# Fitting a helical minibinder to a Psychrobacter nuclease-related domain

The chemical problem at this site was to cover a mixed surface. Leucine, isoleucine and valine side chains from the target's strands and helices lay beside loops offering polar backbone groups and charged side chains. A binder had to bury the oily parts without leaving the polar ones short of partners.

The target was a nuclease-related domain-containing protein from Psychrobacter, or possibly one domain of it: MWLKLEKDVYHRLNNITLPLANGGSTQIDHVIVSRYGIFVIETKNYKGWIFGNEKQRQWTQVIMGRKYKFQNPLRQNYLHIKTLSDLLELEMSYFHSMIAFIGECELKTRDELPEHVLTSGMASYINPSSG

The starting binder had 94 residues: MEEISEEEKKELKKLRKEGIKFVRKVLKKFIDLDEEELEEFLEEYEKLVLKVLEKIIKYNKYSPSSLNIKSIFKTAYALAFLKLIFLLKEERRR

Backbone model:
């Protein structure tokens, strides 16, 4: 694994595989260390329309007239953060969740979602002084 | 965790040496440390790796995983380094 301390203020780990308490594994897409904390980022490269809110266990993607269900990424990323917090013995408050939709999609339920569910501006969200 | 083969032990020793060499290089670039201070930081890094490794192994014991032993060690070293960098950045902010 390559760890870089580049000019950017962030240290980044990619594609970290963690064991789960229920006997499987999961992969965390990105973990970024900044002066504002540890950002744990789940990316979704989806197209079409996305429907969901914090409380739902599954969200819906509508693309080309078909509906697909997928795990609520906020719940998935919370599990990632809890696992990291336990493994590293760091308080949950040091971790910040981000869900980044990087495909050509529209969040149809934007008003029901927290601001850390993003389709753009991920760098500015992590470090508002980045330019 | 099942019994570790002799081939796996050799590979894990190699991984440890490569990991420590990498961290030493990064620390020298990131912090102006003399050799004694560097060795103290590397000792703390290894303690972090052991703590993380113990927890990952505990997870596998109670909740079997598809991870092999090499992947488990790579993960432990990466996460320990992440914590080390975070703690160093927290200390500098003070």
């Amino acid at each position: 694994m390559w760890l870089k301390l580049e000019k950017d203020v962030y240290h980044r780990l990619n594609n970290i595989t963690l064991p789960l308490a229920n006997g499987g594994s999961t992969q965390i897409d990105h973990v970024i260390v900044s002066r504002y904390g540890i950002f744990v980022i789940e990316t979704k490269n989806y197209k079409g329309w996305i429907f969901g809110n914090e409380k739902q266990r599954q969200w819906t993607q509508v693309i080309m007239g078909r509906k697909y269900k997928f795990q609520n990424p906020l719940r998935q990323n919370y599990l990632h953060i809890k696992t990291l917090s336990d493994l590293l013995e760091l308080e949950m408050s040091y971790f910040h969740s981000m869900i980044a939709f990087i495909g050509e999609c529209e969040l149809k339920t934007r008003d029901e979602l927290p601001e850390h569910v993003l389709t753009s501006g991920m760098a500015s969200y992590i470090n508002p002084s980045s330019g | 965790m099942e019994e570790i083969s002799e081939e796996e032990k050799k590979e894990l020793k190699k991984l440890r040496k490569e990991g420590i060499k990498f961290v030493r290089k990064v620390l020298k670039k990131f912090i102006d440390l003399d050799e004694e201070e560097l060795e103290e930081f590397l000792e703390e890094y290894e303690k972090l790796v052991l703590k993380v490794l113990e927890k990952i192994i505990k997870y596998n014991k109670y909740s079997p995983s598809s991870l092999n032993i090499k992947s488990i060690f790579k993960t432990a070293y990466a996460l320990a380094f992440l914590k080390l960098i975070f703690l160093l950045k927290e200390e500098r902010r003070r």

All structures and binding outcomes here were predicted by computer, and none was measured. Each round made its swaps on the best design so far, called the template.

## Helix 3 and the target's leucines

Round 1 combined S63T, S65A, L79F and R93I, which left the predicted hold on the target far looser than the template's. Binder L79 had rested against target I16 and L84, while binder S63 and R93 had hydrogen-bonded to the backbone of target A21 and R35, respectively. Binder S65 had only grazed target G24. The variant had no reliable pose, so crowding by the phenylalanine was just one possible explanation.

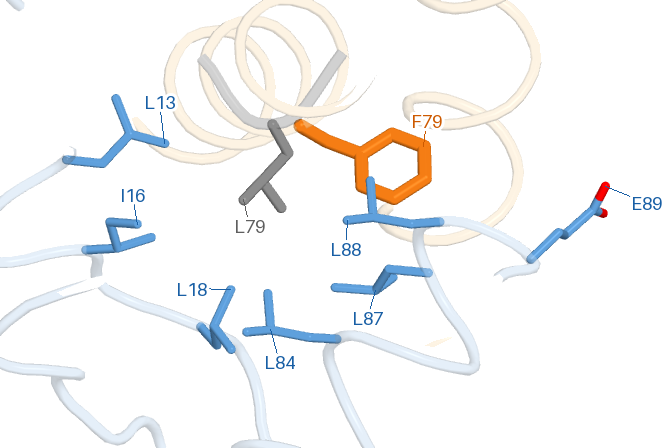
L79F near target I16, L84 and L87, with the variant laid onto the earlier pose and the old side chain gray, the new one orange and target residues blue. Throughout, dashed lines are the polar contacts of just the one model drawn; the discussion ignores those that don't recur across predictions.

The round 2 variant, V52M with L79K, was expected to bind much more weakly than the template. Binder V52, on helix 2, had sat at the edge of target L87 and L88. No convincing complex emerged, plausibly because lysine brought a charge into the hydrophobic spot that L79 had filled, although the methionine could have contributed.

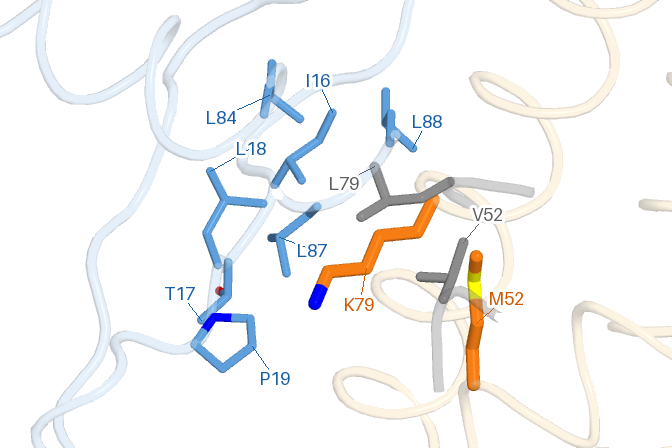
L79K and V52M with target I16, L84, L87 and L88.

What T75D and K83L produced in round 3 was far weaker predicted binding. Binder T75 had hydrogen-bonded to the backbone of target T17. Binder K83 had done likewise with target L88 while lying against target L88 and L90. The new pose was uncertain, but neither replacement side chain would normally donate a hydrogen bond, which may explain the loss.

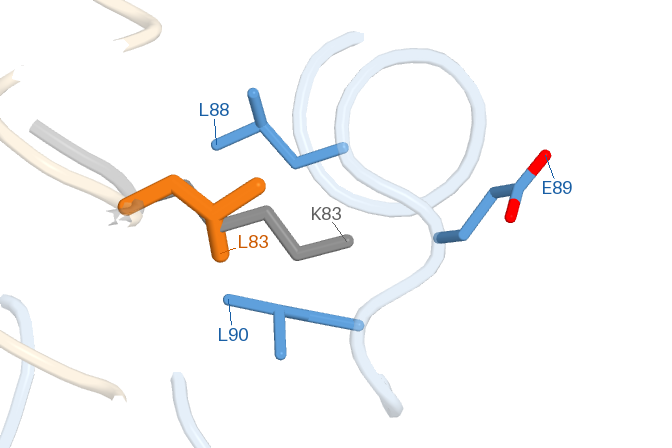
K83L with target L88, E89 and L90.

In round 4, V26L and L79Y left the modelled grip much looser. Binder V26, on helix 1, had made no lasting target contact, and the variant could not be placed with confidence. Tyrosine at 79 may have been too bulky and polar for the space by target I16 and L84. The starting design remained the template.

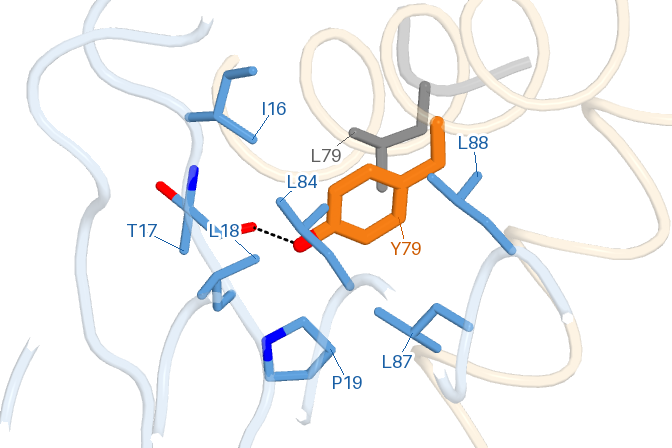
L79Y with target I16, L18, L84 and L87.

## Helix 2 and the target's P19 to N22 stretch

The Y59M and S63A variant of round 5 was predicted to bind more strongly and became the template. Binder Y59 had leaned on target P19 and hydrogen-bonded to target D86. Methionine gave up that bond but spread across target P19, L20, A21 and L87. Binder A63 stayed against target N22 without the serine's bond to target A21, and binder L79 gained contact with target L87. A flexible nonpolar chain seemed to suit this surface, though the two swaps were never separated.

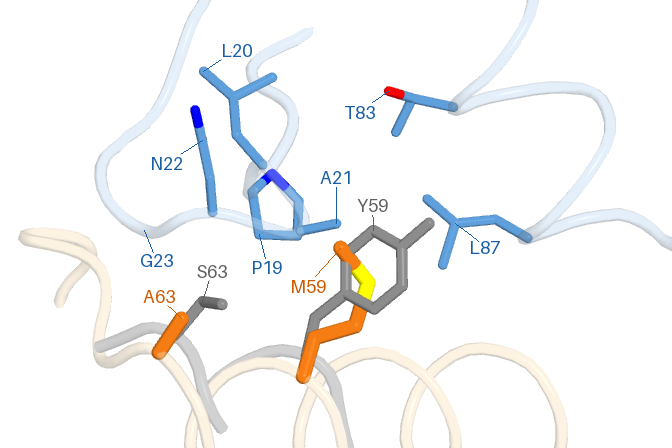
Y59M and S63A with target P19, L20, A21, N22 and L87.

## The hydrophobic face of helix 3

Round 6 introduced I85Q and F86Q, and the computed result was far weaker binding. Binder I85 had covered target H11 and V33, and binder F86 had nestled among target V33, G37, I38, L90 and Y94. No dependable pose remained. Glutamine amides were probably a poor trade for hydrocarbon on this largely nonpolar patch.

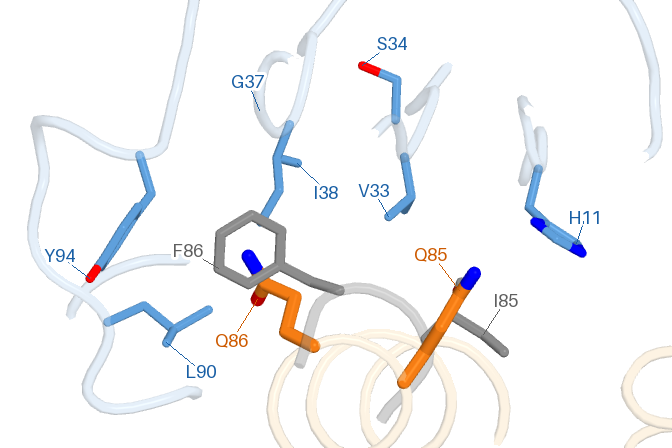
I85Q and F86Q, laid onto the earlier pose, with target H11, V33, I38 and Y94.

L79T and E90D, in round 7, loosened the predicted hold greatly. Binder L79 had by then been touching target L18, L84 and L87, and binder E90 had hydrogen-bonded to target Y94. The variant's placement was unresolved, but both replacements were shorter and may have fallen short of those partners.

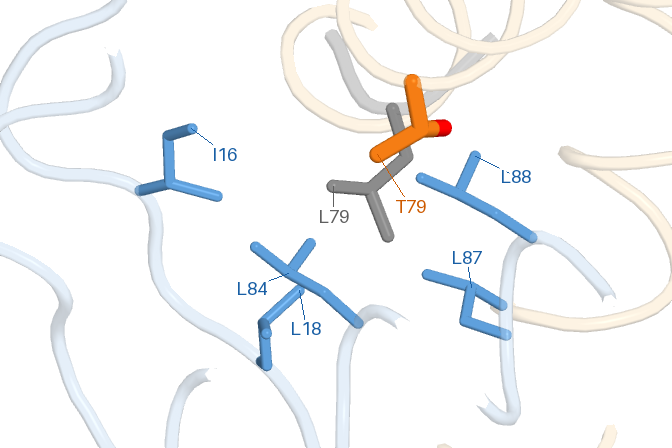
L79T with target L18, L84 and L87.

## Helix 1 beside target H11

The round 8 variant, F22Y, was expected to outbind the template and was carried forward. Binder F22 had no consistent target contact, and the tyrosine merely brushed target H11. Elsewhere, binder N60 and S66 gained hydrogen bonds to the backbone of target L20 and G23, respectively. The slight local contact did not explain the improvement.

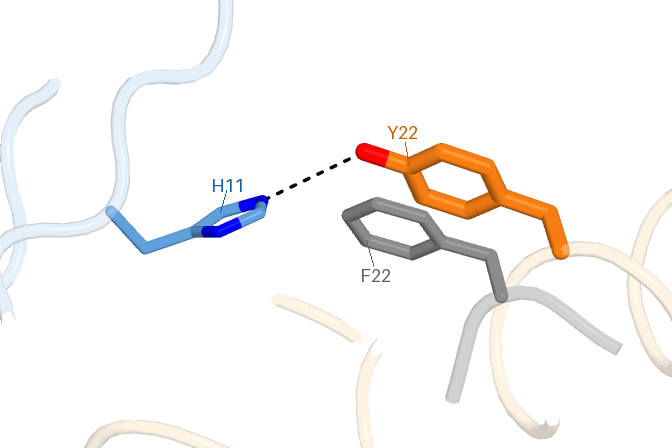
F22Y beside target H11.

## The end of helix 3 and the rim of the site

What M59L, A78G, F86Y and E90H gave in round 9 was weaker predicted binding. Binder L59 kept target P19 and A21 but lost L20 and L87, and binder Y86 lost target L90. Binder G78, like the alanine, made only glancing contact. Binder H90 traded a light touch on target Y94 for hydrogen bonds to the backbone of target S34 and R35. However, the pose shifted and the backbone bonds from binder N60 and S66 disappeared, which may have outweighed that gain.

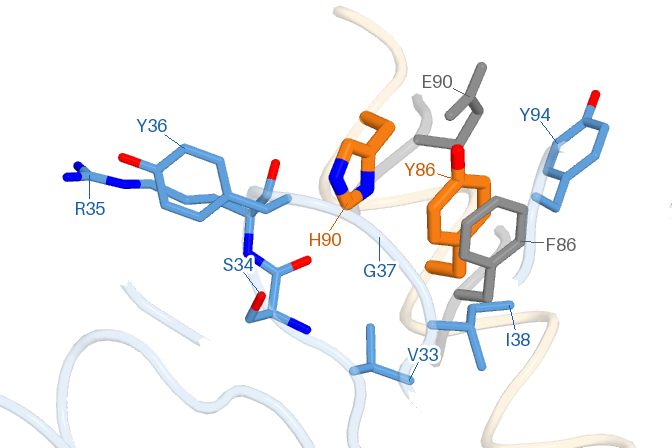
F86Y and E90H with target V33, S34, R35, I38 and Y94.

Round 10 tried R92M alone, which left the computed hold looser. Neither arginine nor methionine touched the target steadily. Binder K51 gained a salt bridge to target E89, while binder N60 and S66 again lost their backbone bonds. Any effect was apparently indirect.

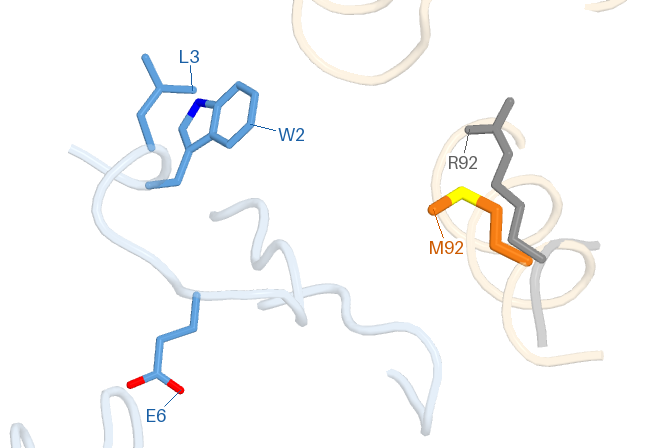
R92M with target W2, L3 and E6.

The round 11 variant, carrying F30E, E91A, R92M and R93A, was predicted to bind more strongly and took over as the template. Binder position 30 went from skimming target H11 to skimming target K7 and D8, where a glutamate might have benefited from the lysine's charge. Binder A93 settled against target R35, which the arginine had hardly reached, and positions 91 and 92 stayed out of contact. No one swap could take the credit, and R92M, unfavorable alone, may simply have been carried along.

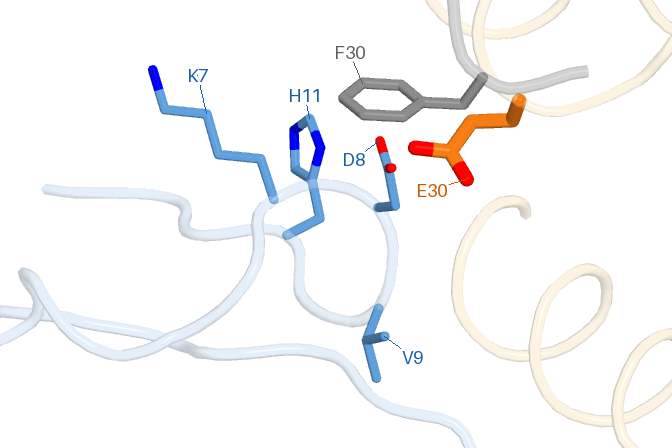
F30E with target K7, D8, V9 and H11.

## The binder loop and the patch around target I38

In round 12, A63I and F86I produced much weaker modelled binding. Binder I63 lost the alanine's contact with target N22, and binder M59 came away from target P19 and A21. Binder I86 kept target I38 and Y94 but not V33 or G37. Isoleucine, branched close to the backbone, may have fitted poorly at either position.

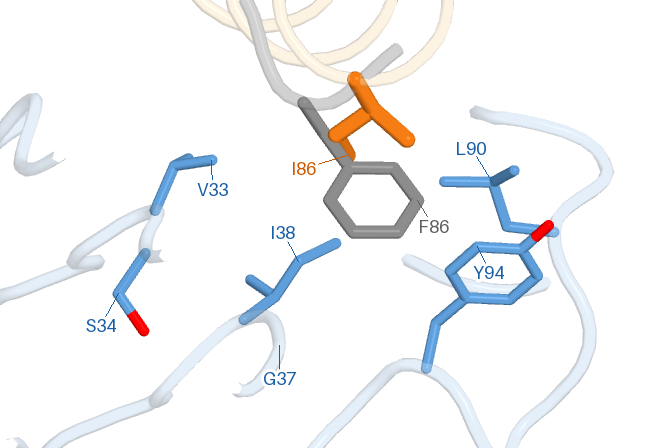
F86I with target V33, G37, I38 and Y94.

S65E, the only swap of round 13, left the predicted hold far looser. The binder's serine had lightly touched target P19 and G23, whereas glutamate made no stable contact. Binder N60, A63 and S66 also lost interactions with target L20, N22 and G23, respectively. The larger, charged residue probably disturbed how the loop sat, so even a marginal contact position could matter.

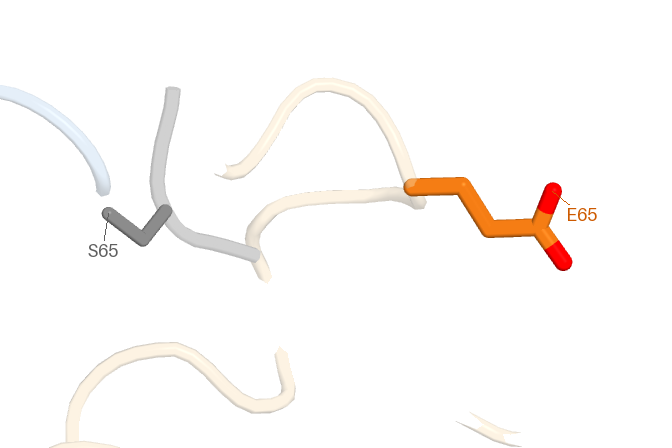
S65E, with the old binder laid onto the new pose and no target residue close enough to draw.

## The flanks of the interface

The L50A and V52I variant of round 14 was expected to bind on par with the template, which was kept. Binder position 50 stayed clear of the target. Binder I52 turned the valine's faint contact into real packing against target L88, and binder F86 picked up target L90, with no clear net benefit.

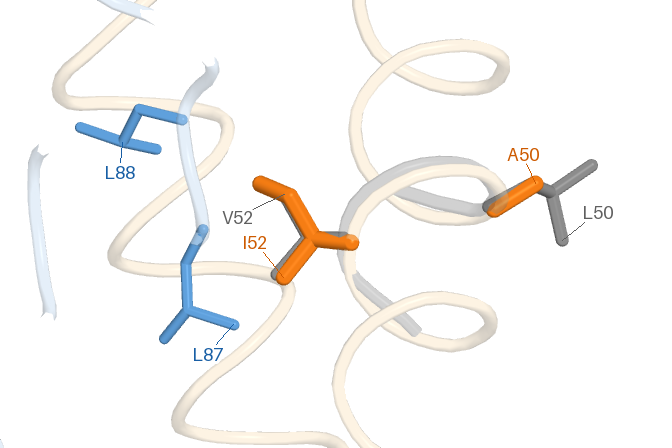
V52I and L50A with target L87 and L88.

Round 15 tried the reversal Y22F, and predicted binding was essentially unaltered, so the tyrosine stayed. The light touch on target H11 vanished, as did binder K89's contact with target V33. The advantage from round 8 evidently depended on the surrounding sequence, or was less robust than it had looked.

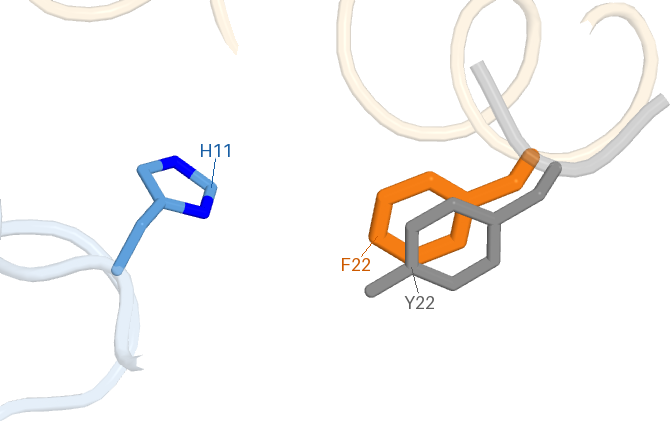
Y22F beside target H11.

E43K and F86L, in round 16, left the modelled hold about as it was and were not adopted. Binder position 43 made no regular target contact either way. Binder L86 lost target V33 and G37, kept I38 and Y94, and added L90, while binder E90 gained a hydrogen bond to target Y94. An aromatic ring at 86 therefore seemed dispensable. Since I86 had lost the same contacts, those losses alone probably did not account for round 12.

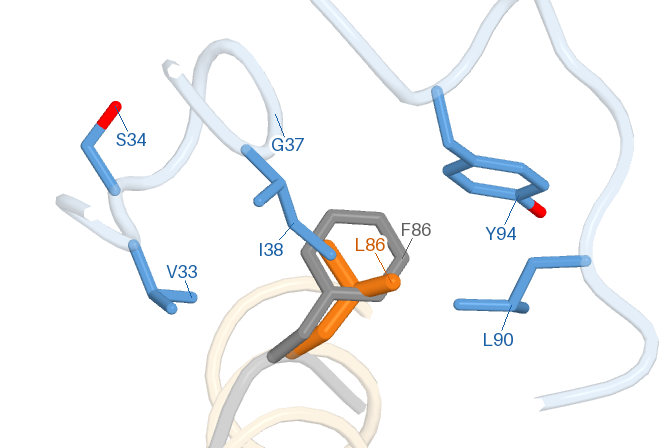
F86L with target V33, I38, L90 and Y94.

## The whole interface

The best design was the round 11 template, carrying F22Y, F30E, Y59M, S63A, E91A, R92M and R93A. It had a confidently modelled interface and was predicted to bind far better than the start.

Its sequence was: MEEISEEEKKELKKLRKEGIKYVRKVLKKEIDLDEEELEEFLEEYEKLVLKVLEKIIKMNKYAPSSLNIKSIFKTAYALAFLKLIFLLKEAMAR

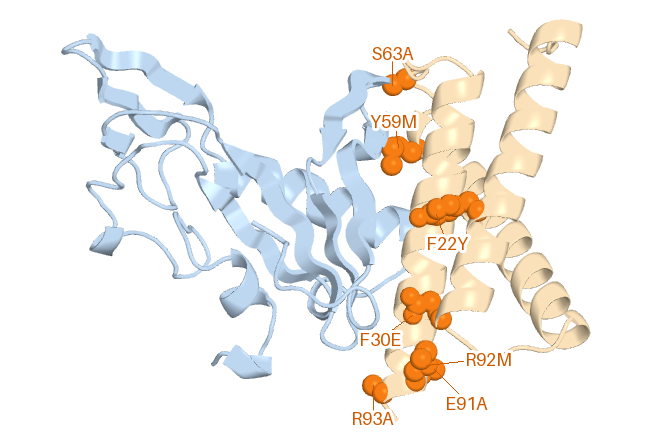
The final complex, with the target pale blue, the binder pale orange and side chains that differ from the start as orange spheres.

The predictions favored a nonpolar face on binder helix 3: L79 against target L18, L84 and L87, F81 on target H11 and L13, L82 on target V31 and I38, and I85 on target V33. Phenylalanine or leucine served at binder 86, by target I38 and Y94. On helix 2, flexible M59 covered target P19 to A21, and the following loop did best with small residues at 63 and 65.

Around that core, the favored design used binder N60, S66, T75, K83 and K89 to hydrogen-bond to target backbone, and binder K55 to pair with target E89. The changes to avoid, on these predictions, were charged, polar or aromatic replacements for binder L79, glutamines at 85 and 86, loss of the donors at 75 and 83, and added bulk or charge at 63 and 65. Of these, only S65E was tested alone, so the other warnings remained inferences from combined swaps.